Client: The target is a 14-3-3 domain-containing protein from Pentapetalae.

Target sequence: MFKKISNIANSELAPTHPIRLGLALNFSVFYYEILNSPDRACNLAKQAFDEAIAELDTLGEESYKDSTLIMQLLRDNLTLWTSDMQDDPTDDIKEAAPAAPKPADEQQS

Starting minibinder: MSIDELKAELQSLIDELFALRPGSPEYVEQLEKIVEVLKKLLEYNKRERETAEDKAELEEKIEAFEFMIAVIQIEIEYYKRIIAAEQQ

In silico complex, binder last:
Amino acid sequence: MFKKISNIANSELAPTHPIRLGLALNFSVFYYEILNSPDRACNLAKQAFDEAIAELDTLGEESYKDSTLIMQLLRDNLTLWTSDMQDDPTDDIKEAAPAAPKPADEQQS
Amino acid sequence: MSIDELKAELQSLIDELFALRPGSPEYVEQLEKIVEVLKKLLEYNKRERETAEDKAELEEKIEAFEFMIAVIQIEIEYYKRIIAAEQQ
Repeated sequence: MFKKISNIANSELAPTHPIRLGLALNFSVFYYEILNSPDRACNLAKQAFDEAIAELDTLGEESYKDSTLIMQLLRDNLTLWTSDMQDDPTDDIKEAAPAAPKPADEQQS
Repeated sequence: MSIDELKAELQSLIDELFALRPGSPEYVEQLEKIVEVLKKLLEYNKRERETAEDKAELEEKIEAFEFMIAVIQIEIEYYKRIIAAEQQ
């Protein structure tokens, strides 16, 4: 009887829910590939991954496989994107934030 | 609105989205705002395509905008159904 109310409460999206994780993944890729904003891409992907890690016990059996797959994709993208930025001699990764010193020509973007 | 201003607005909306309670009416409203800005960016790129000599990059961007809009609209529909069921 009160399962309907419980199902509505359970449908509130935790950081581990695959729809929320998938949206974060899609936006991070969009930042990186389309908006030319690699620092924002990494920050969003990292934030989503870290929030999901902090609440891993909210993983439901119905969504566990999808959620962990998306979390792996977020981490893989972070690894790839930080490696790509490493090939350009910047210190973006060292500061863990958008690279303020990267724009020596452009001043501090 | 310039393309840079639209990109900045999109970034702000996305940053604010993840501070909202997922599935709340405010979260859905935020997603709708994001779709509006994405549509403006889509139209901007479609207009640039009309005069571009190299259209390949613009076509990839246009497809990416269309994909993102479609995915977000599916998510909006999902949450609206949850909100309507909750108000039942």

Consultant: Every structure and every effect on binding here is computed rather than measured, resting on how a structure prediction model judges the interface.

Client: What does L38Y do? In binder helix 2, L38 rests against target F30.

Consultant: This candidate ranks lower than the starting design, so leucine stays. The model cannot place it on the target with confidence, leaving no new contacts to read. Tyrosine may be too bulky for the space beside F30.

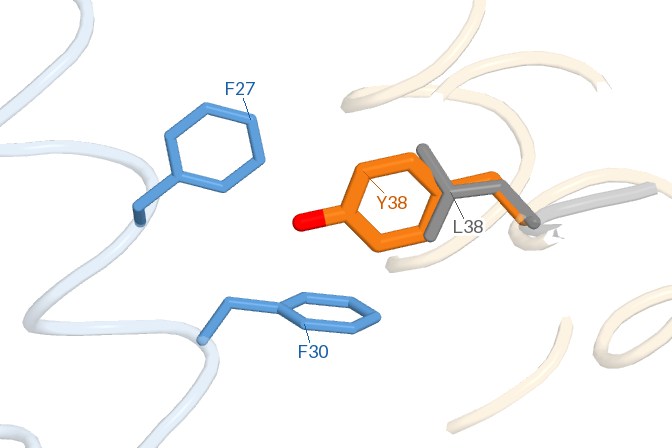
L38Y laid onto the earlier design's pose, with the old side chain gray, the new one orange, and target F27 and F30 blue. In every panel, a dashed line is a polar contact in that particular model; some don't hold up in repeat predictions, and the text doesn't count them.

Client: And Q11M, in helix 1? Q11 touches target Y31 and R40, hydrogen bonding to R40 and making a backbone hydrogen bond with Y31.

Consultant: Predicted affinity rises, making this the current lead. M11 gives up the hydrogen bond to R40 but keeps the other contacts and adds target L35, while binder A64 loses touch with target F30. Extra nonpolar packing probably outweighs those losses.

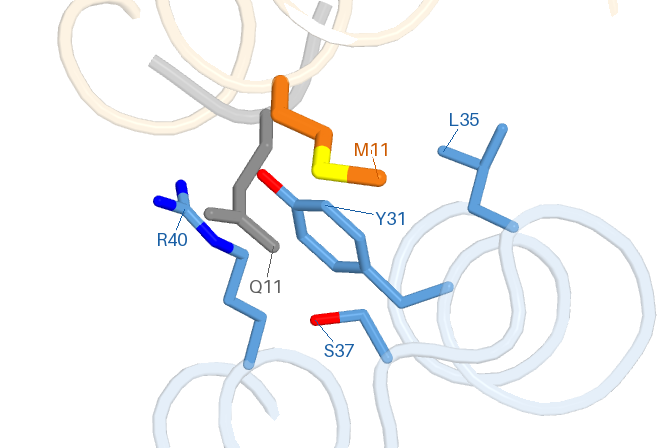
Q11M beside target Y31, L35, S37 and R40.

Client: How about F18L/E75L? F18 in helix 1 lies against target A24, F27 and L44, and E75 in helix 3 against target I19 and L23.

Consultant: The pair ranks far lower than the current lead, and neither replacement is kept. No reliable bound arrangement emerges. Leucine might underfill the space the phenyl ring occupied, but either replacement, or both, could be responsible.

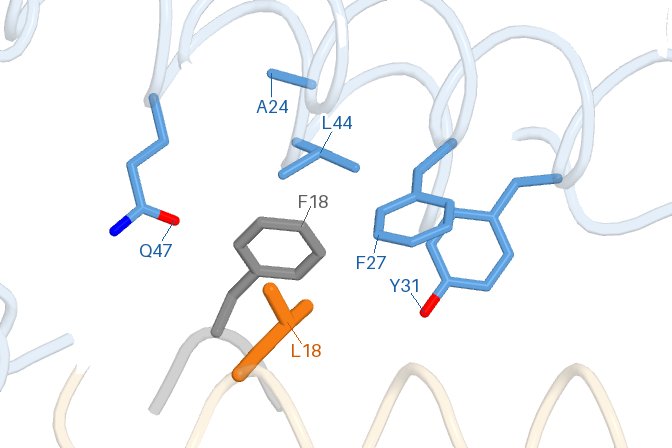
F18L among target A24, F27, Y31, L44 and Q47.

Client: What about F67Y? In helix 3, F67 only grazes target N26 and P101.

Consultant: The ranking hardly moves, and F67 stays. Tyrosine still just brushes N26, which suggests a peripheral position. Binder L10 gains contact with target F30, and binder I82 with target L13, without evident benefit.

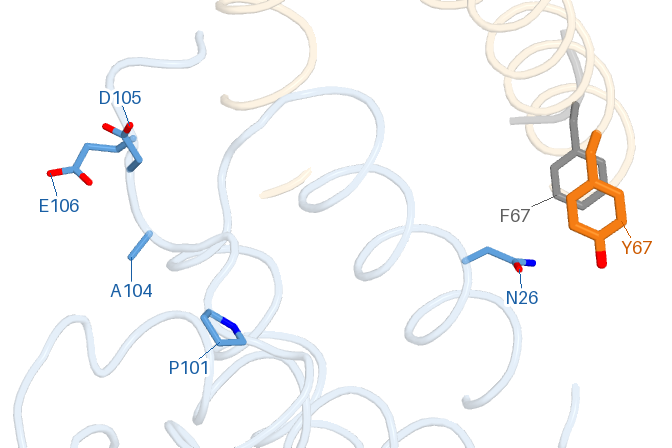
F67Y with target N26, P101, A104, D105 and E106.

Client: Further along helix 3, Y79 leans on target L13. What happens with Y79W?

Consultant: Predicted affinity is about the same, so the current lead stands. Tryptophan meets the same leucine, and its larger ring finds no additional partner.

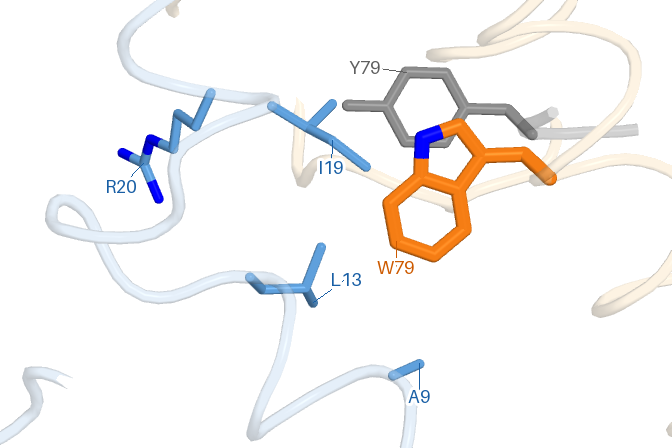
Y79W near target A9, L13, I19 and R20.

Client: Its neighbour Y78 touches target E12 and I19 and hydrogen bonds to E12. How does Y78N fare?

Consultant: It ranks about level with the current lead and is not adopted. Asparagine loses the hydrogen bond and scarcely reaches I19. The tyrosine's contacts seem to add little, perhaps because water can satisfy E12 just as well.

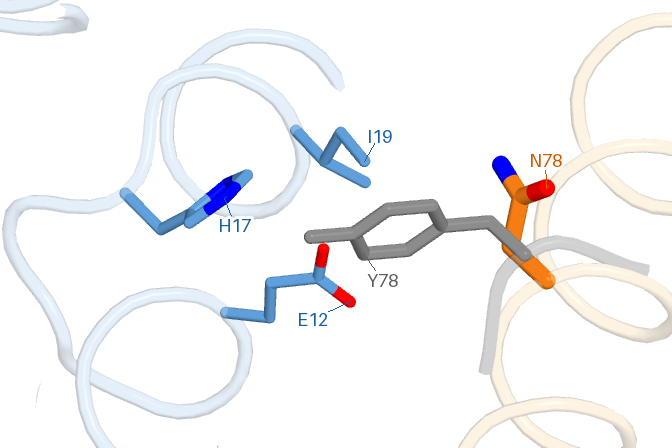
Y78N beside target E12, H17 and I19.

Client: In the loop after helix 1, P22 sits against target R20. What does P22S do?

Consultant: It is predicted to improve binding and joins the current lead. S22 hydrogen bonds to R20 and touches target L13, while binder F18 gains a backbone hydrogen bond with R20. Serine brings a hydroxyl and a freer backbone, which may help the loop settle around the arginine.

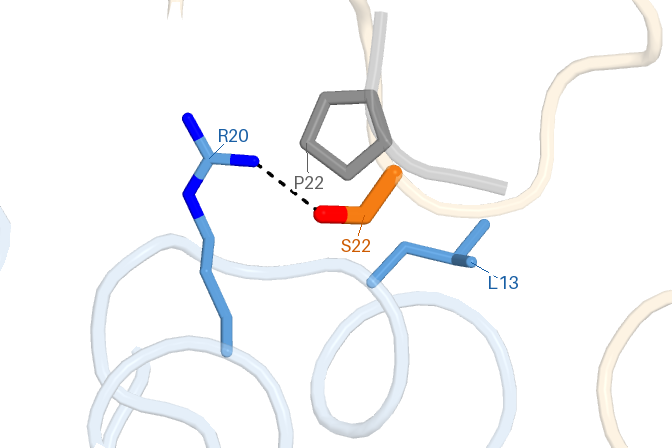
P22S with target L13 and R20.

Client: And M1P/D15E? M1, at the binder's N-terminus, has no lasting target contact. D15 in helix 1 hydrogen bonds to target Y31 and forms a salt bridge with target R40.

Consultant: Predicted affinity falls, and both replacements are dropped. P1 makes no steady contact either, while E15 keeps the salt bridge but loses the bond to Y31. Glutamate may be too long to serve both partners, although the proline's effect cannot be separated out.

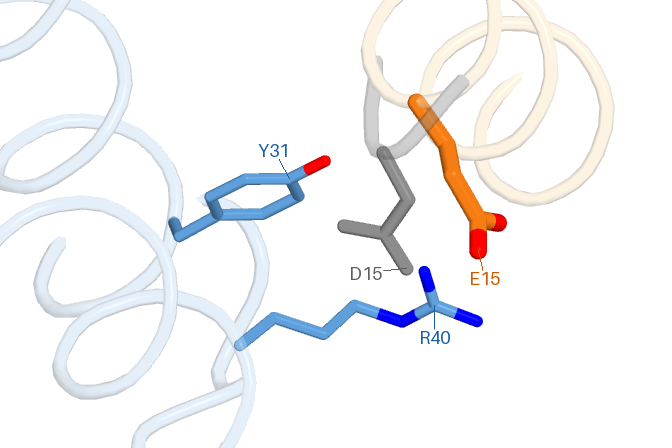
D15E beside target Y31 and R40.

Client: I14, also in helix 1, nestles against target F27 and Y31. What comes of I14M?

Consultant: By the model, this candidate is less likely to bind, so I14 stays. Methionine touches both rings, but the binder shifts. It loses the hydrogen bonds from its F18 to target R20 and its Y78 to target E12, along with E75's contact with target L23. The stiffer, branched isoleucine probably seats the helix better.

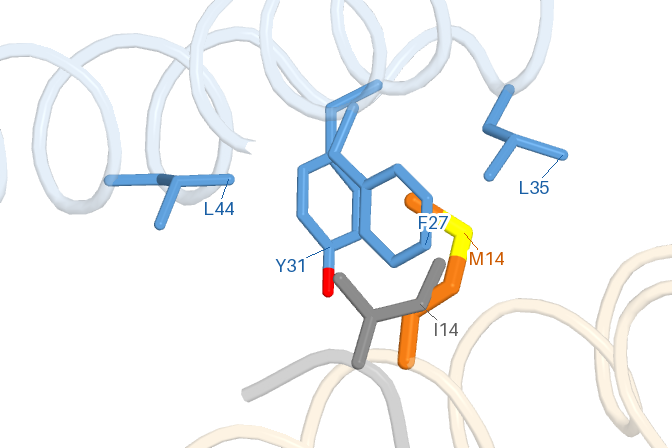
I14M among target F27, Y31, L35 and L44.

Client: What about L17Y? Binder L17 makes only glancing contact with target L23 and F27.

Consultant: It ranks lower and is set aside. Y17 does settle against L23, and binder Y27 gains contact with target L13, so the contacts do not explain the decline.

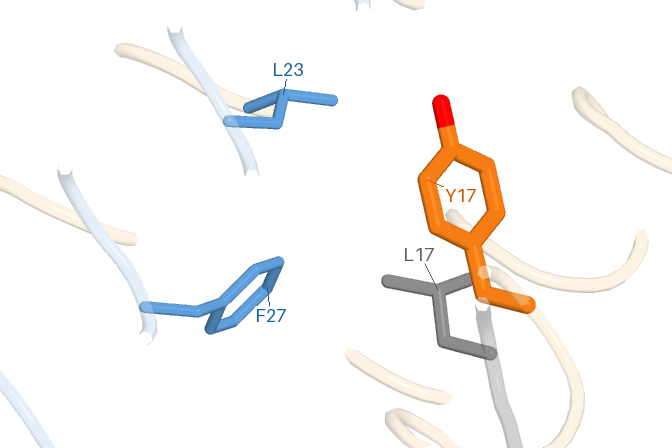
L17Y near target L23 and F27.

Client: In helix 3, F65 covers target F30 and I34. How does F65I compare?

Consultant: Predicted binding is essentially unchanged, and the current lead keeps F65. Isoleucine holds on to target F30 but not I34, and binder F18 loses its backbone hydrogen bond with target R20. A smaller nonpolar side chain appears adequate here.

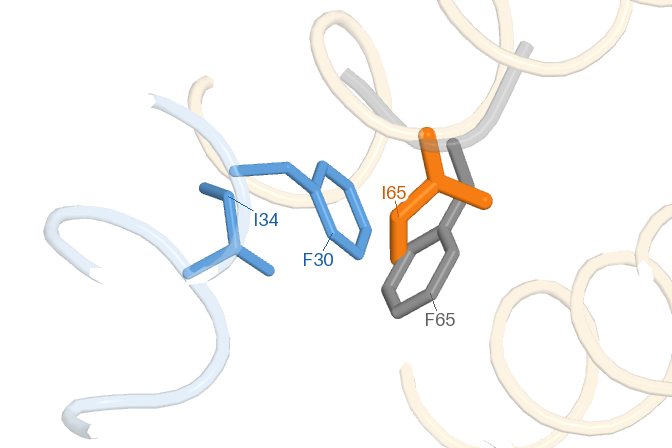
F65I with target F30 and I34.

Client: And S12D/F65Y? S12 in helix 1 has no consistent target partner, while F65 lies on target F30 and I34.

Consultant: This candidate ranks higher, and both replacements enter the current lead. D12 forms a salt bridge with target R40, binder M11 gains a backbone hydrogen bond with that arginine, and Y65 retains both nonpolar contacts. A second carboxylate beside R40 is a plausible reason, but neither replacement appears alone, so neither can take the credit.

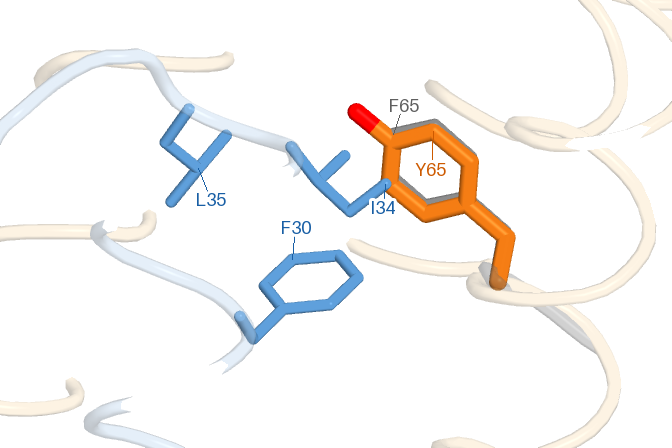
F65Y beside target F30, I34 and L35.

Client: Binder L31, in helix 2, scarcely reaches target L23. What does L31Q do?

Consultant: The model finds it more likely to bind, so Q31 is carried forward. Glutamine also only skims L23, and binder I34 loses contact with target F27. These contacts leave the gain unexplained.

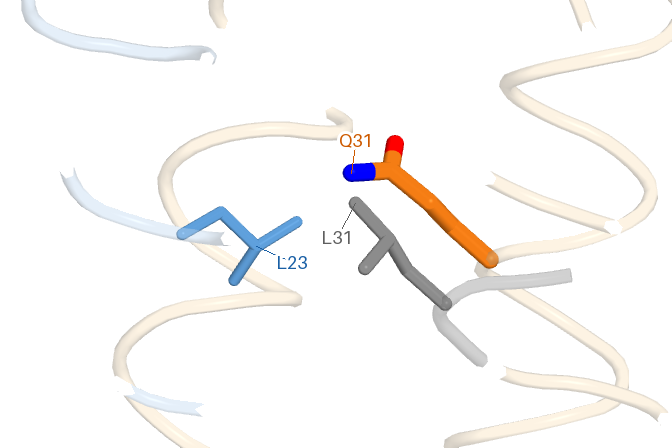
L31Q near target L23.

Client: What happens with D15L? D15 still has its hydrogen bond to target Y31 and salt bridge with target R40.

Consultant: Predicted affinity falls sharply, so aspartate stays. The model finds no convincing placement for this candidate. Leucine's side chain can make neither polar interaction, and binder D12 apparently cannot compensate. Together with the earlier glutamate candidate, this suggests that both charge and reach matter here.

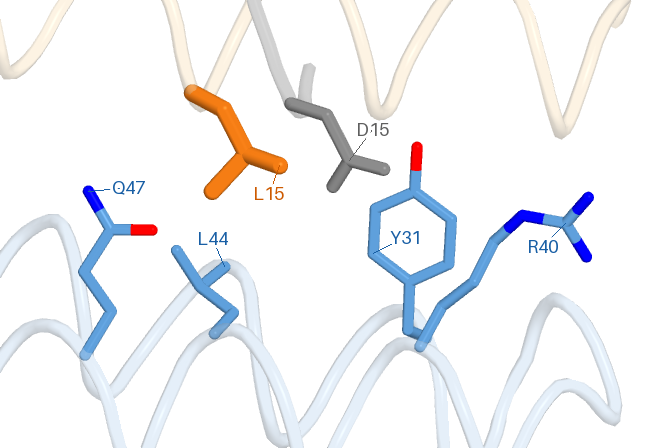
D15L among target Y31, R40, L44 and Q47.

Client: How about F67H? In the current lead, F67 just brushes target N26.

Consultant: It ranks about the same, and F67 remains. Histidine makes no persistent target contact. As with tyrosine, the position seems too marginal for the choice of ring to matter.

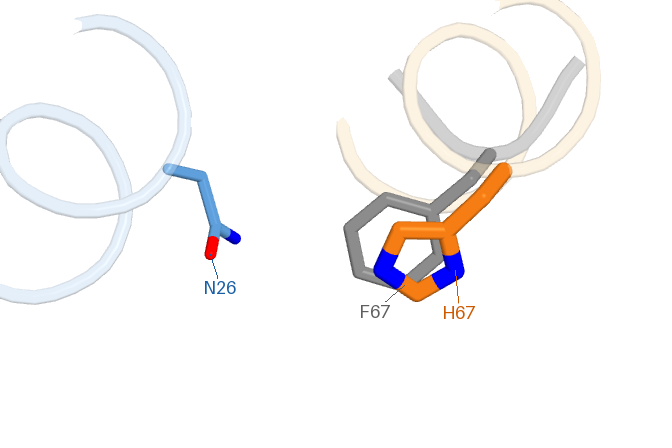
F67H beside target N26.

Client: And S22Q? In the binder's loop, S22 touches target L13 and hydrogen bonds to target R20.

Consultant: That replacement is predicted to impair binding and is not kept. Q22 touches both residues but lacks the hydrogen bond. Binder L20 also loses its backbone hydrogen bond with R20, while binder E75 and Y78 lose contact with target L23 and I19, respectively. Serine's short hydroxyl side chain probably fits in a way that neither proline nor the longer glutamine matches.

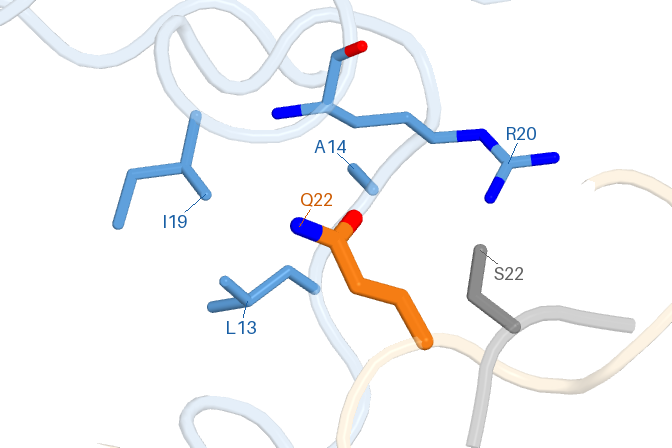
S22Q with target L13, A14, I19 and R20.

Client: Which design ranks highest overall?

Consultant: The one carrying Q11M/S12D/P22S/L31Q/F65Y. It ranks far higher than the start, and its interface is predicted with confidence.

Final sequence: MSIDELKAELMDLIDELFALRSGSPEYVEQQEKIVEVLKKLLEYNKRERETAEDKAELEEKIEAYEFMIAVIQIEIEYYKRIIAAEQQ

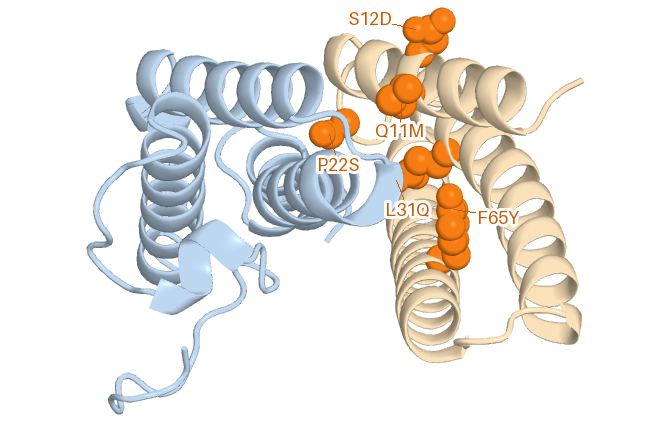
The whole final complex, with the target pale blue, the binder pale orange, and side chains that differ from the start as orange spheres.

Client: What does this target want from a binder?

Consultant: The predictions favor broad nonpolar packing flanked by closely fitted polar contacts. From binder helix 1, M11, I14 and F18 together cover target L23, A24, F27, Y31, L35 and L44. Methionine is preferred over glutamine at 11, and branched isoleucine over methionine at 14. Binder L38, A64, Y65, M68 and I72 cover the patch formed by target F27, F30 and I34, with position 65 accepting a ring or isoleucine.

Near the target's R40 and R20, the model favors short polar side chains. Binder D15 engages both R40 and target Y31, and binder S22 hydrogen bonds to R20. D12 adds a salt bridge to R40, though its predicted benefit is seen only together with Y65. Binder Q31 is favored for no clear reason.

The predictions argue against tyrosine at binder positions 17 and 38, leucine at 15 and glutamine at 22, and against the pairs F18L/E75L and M1P/D15E. The replacements at 67, 78 and 79 make little predicted difference, so those positions may offer room to vary the binder.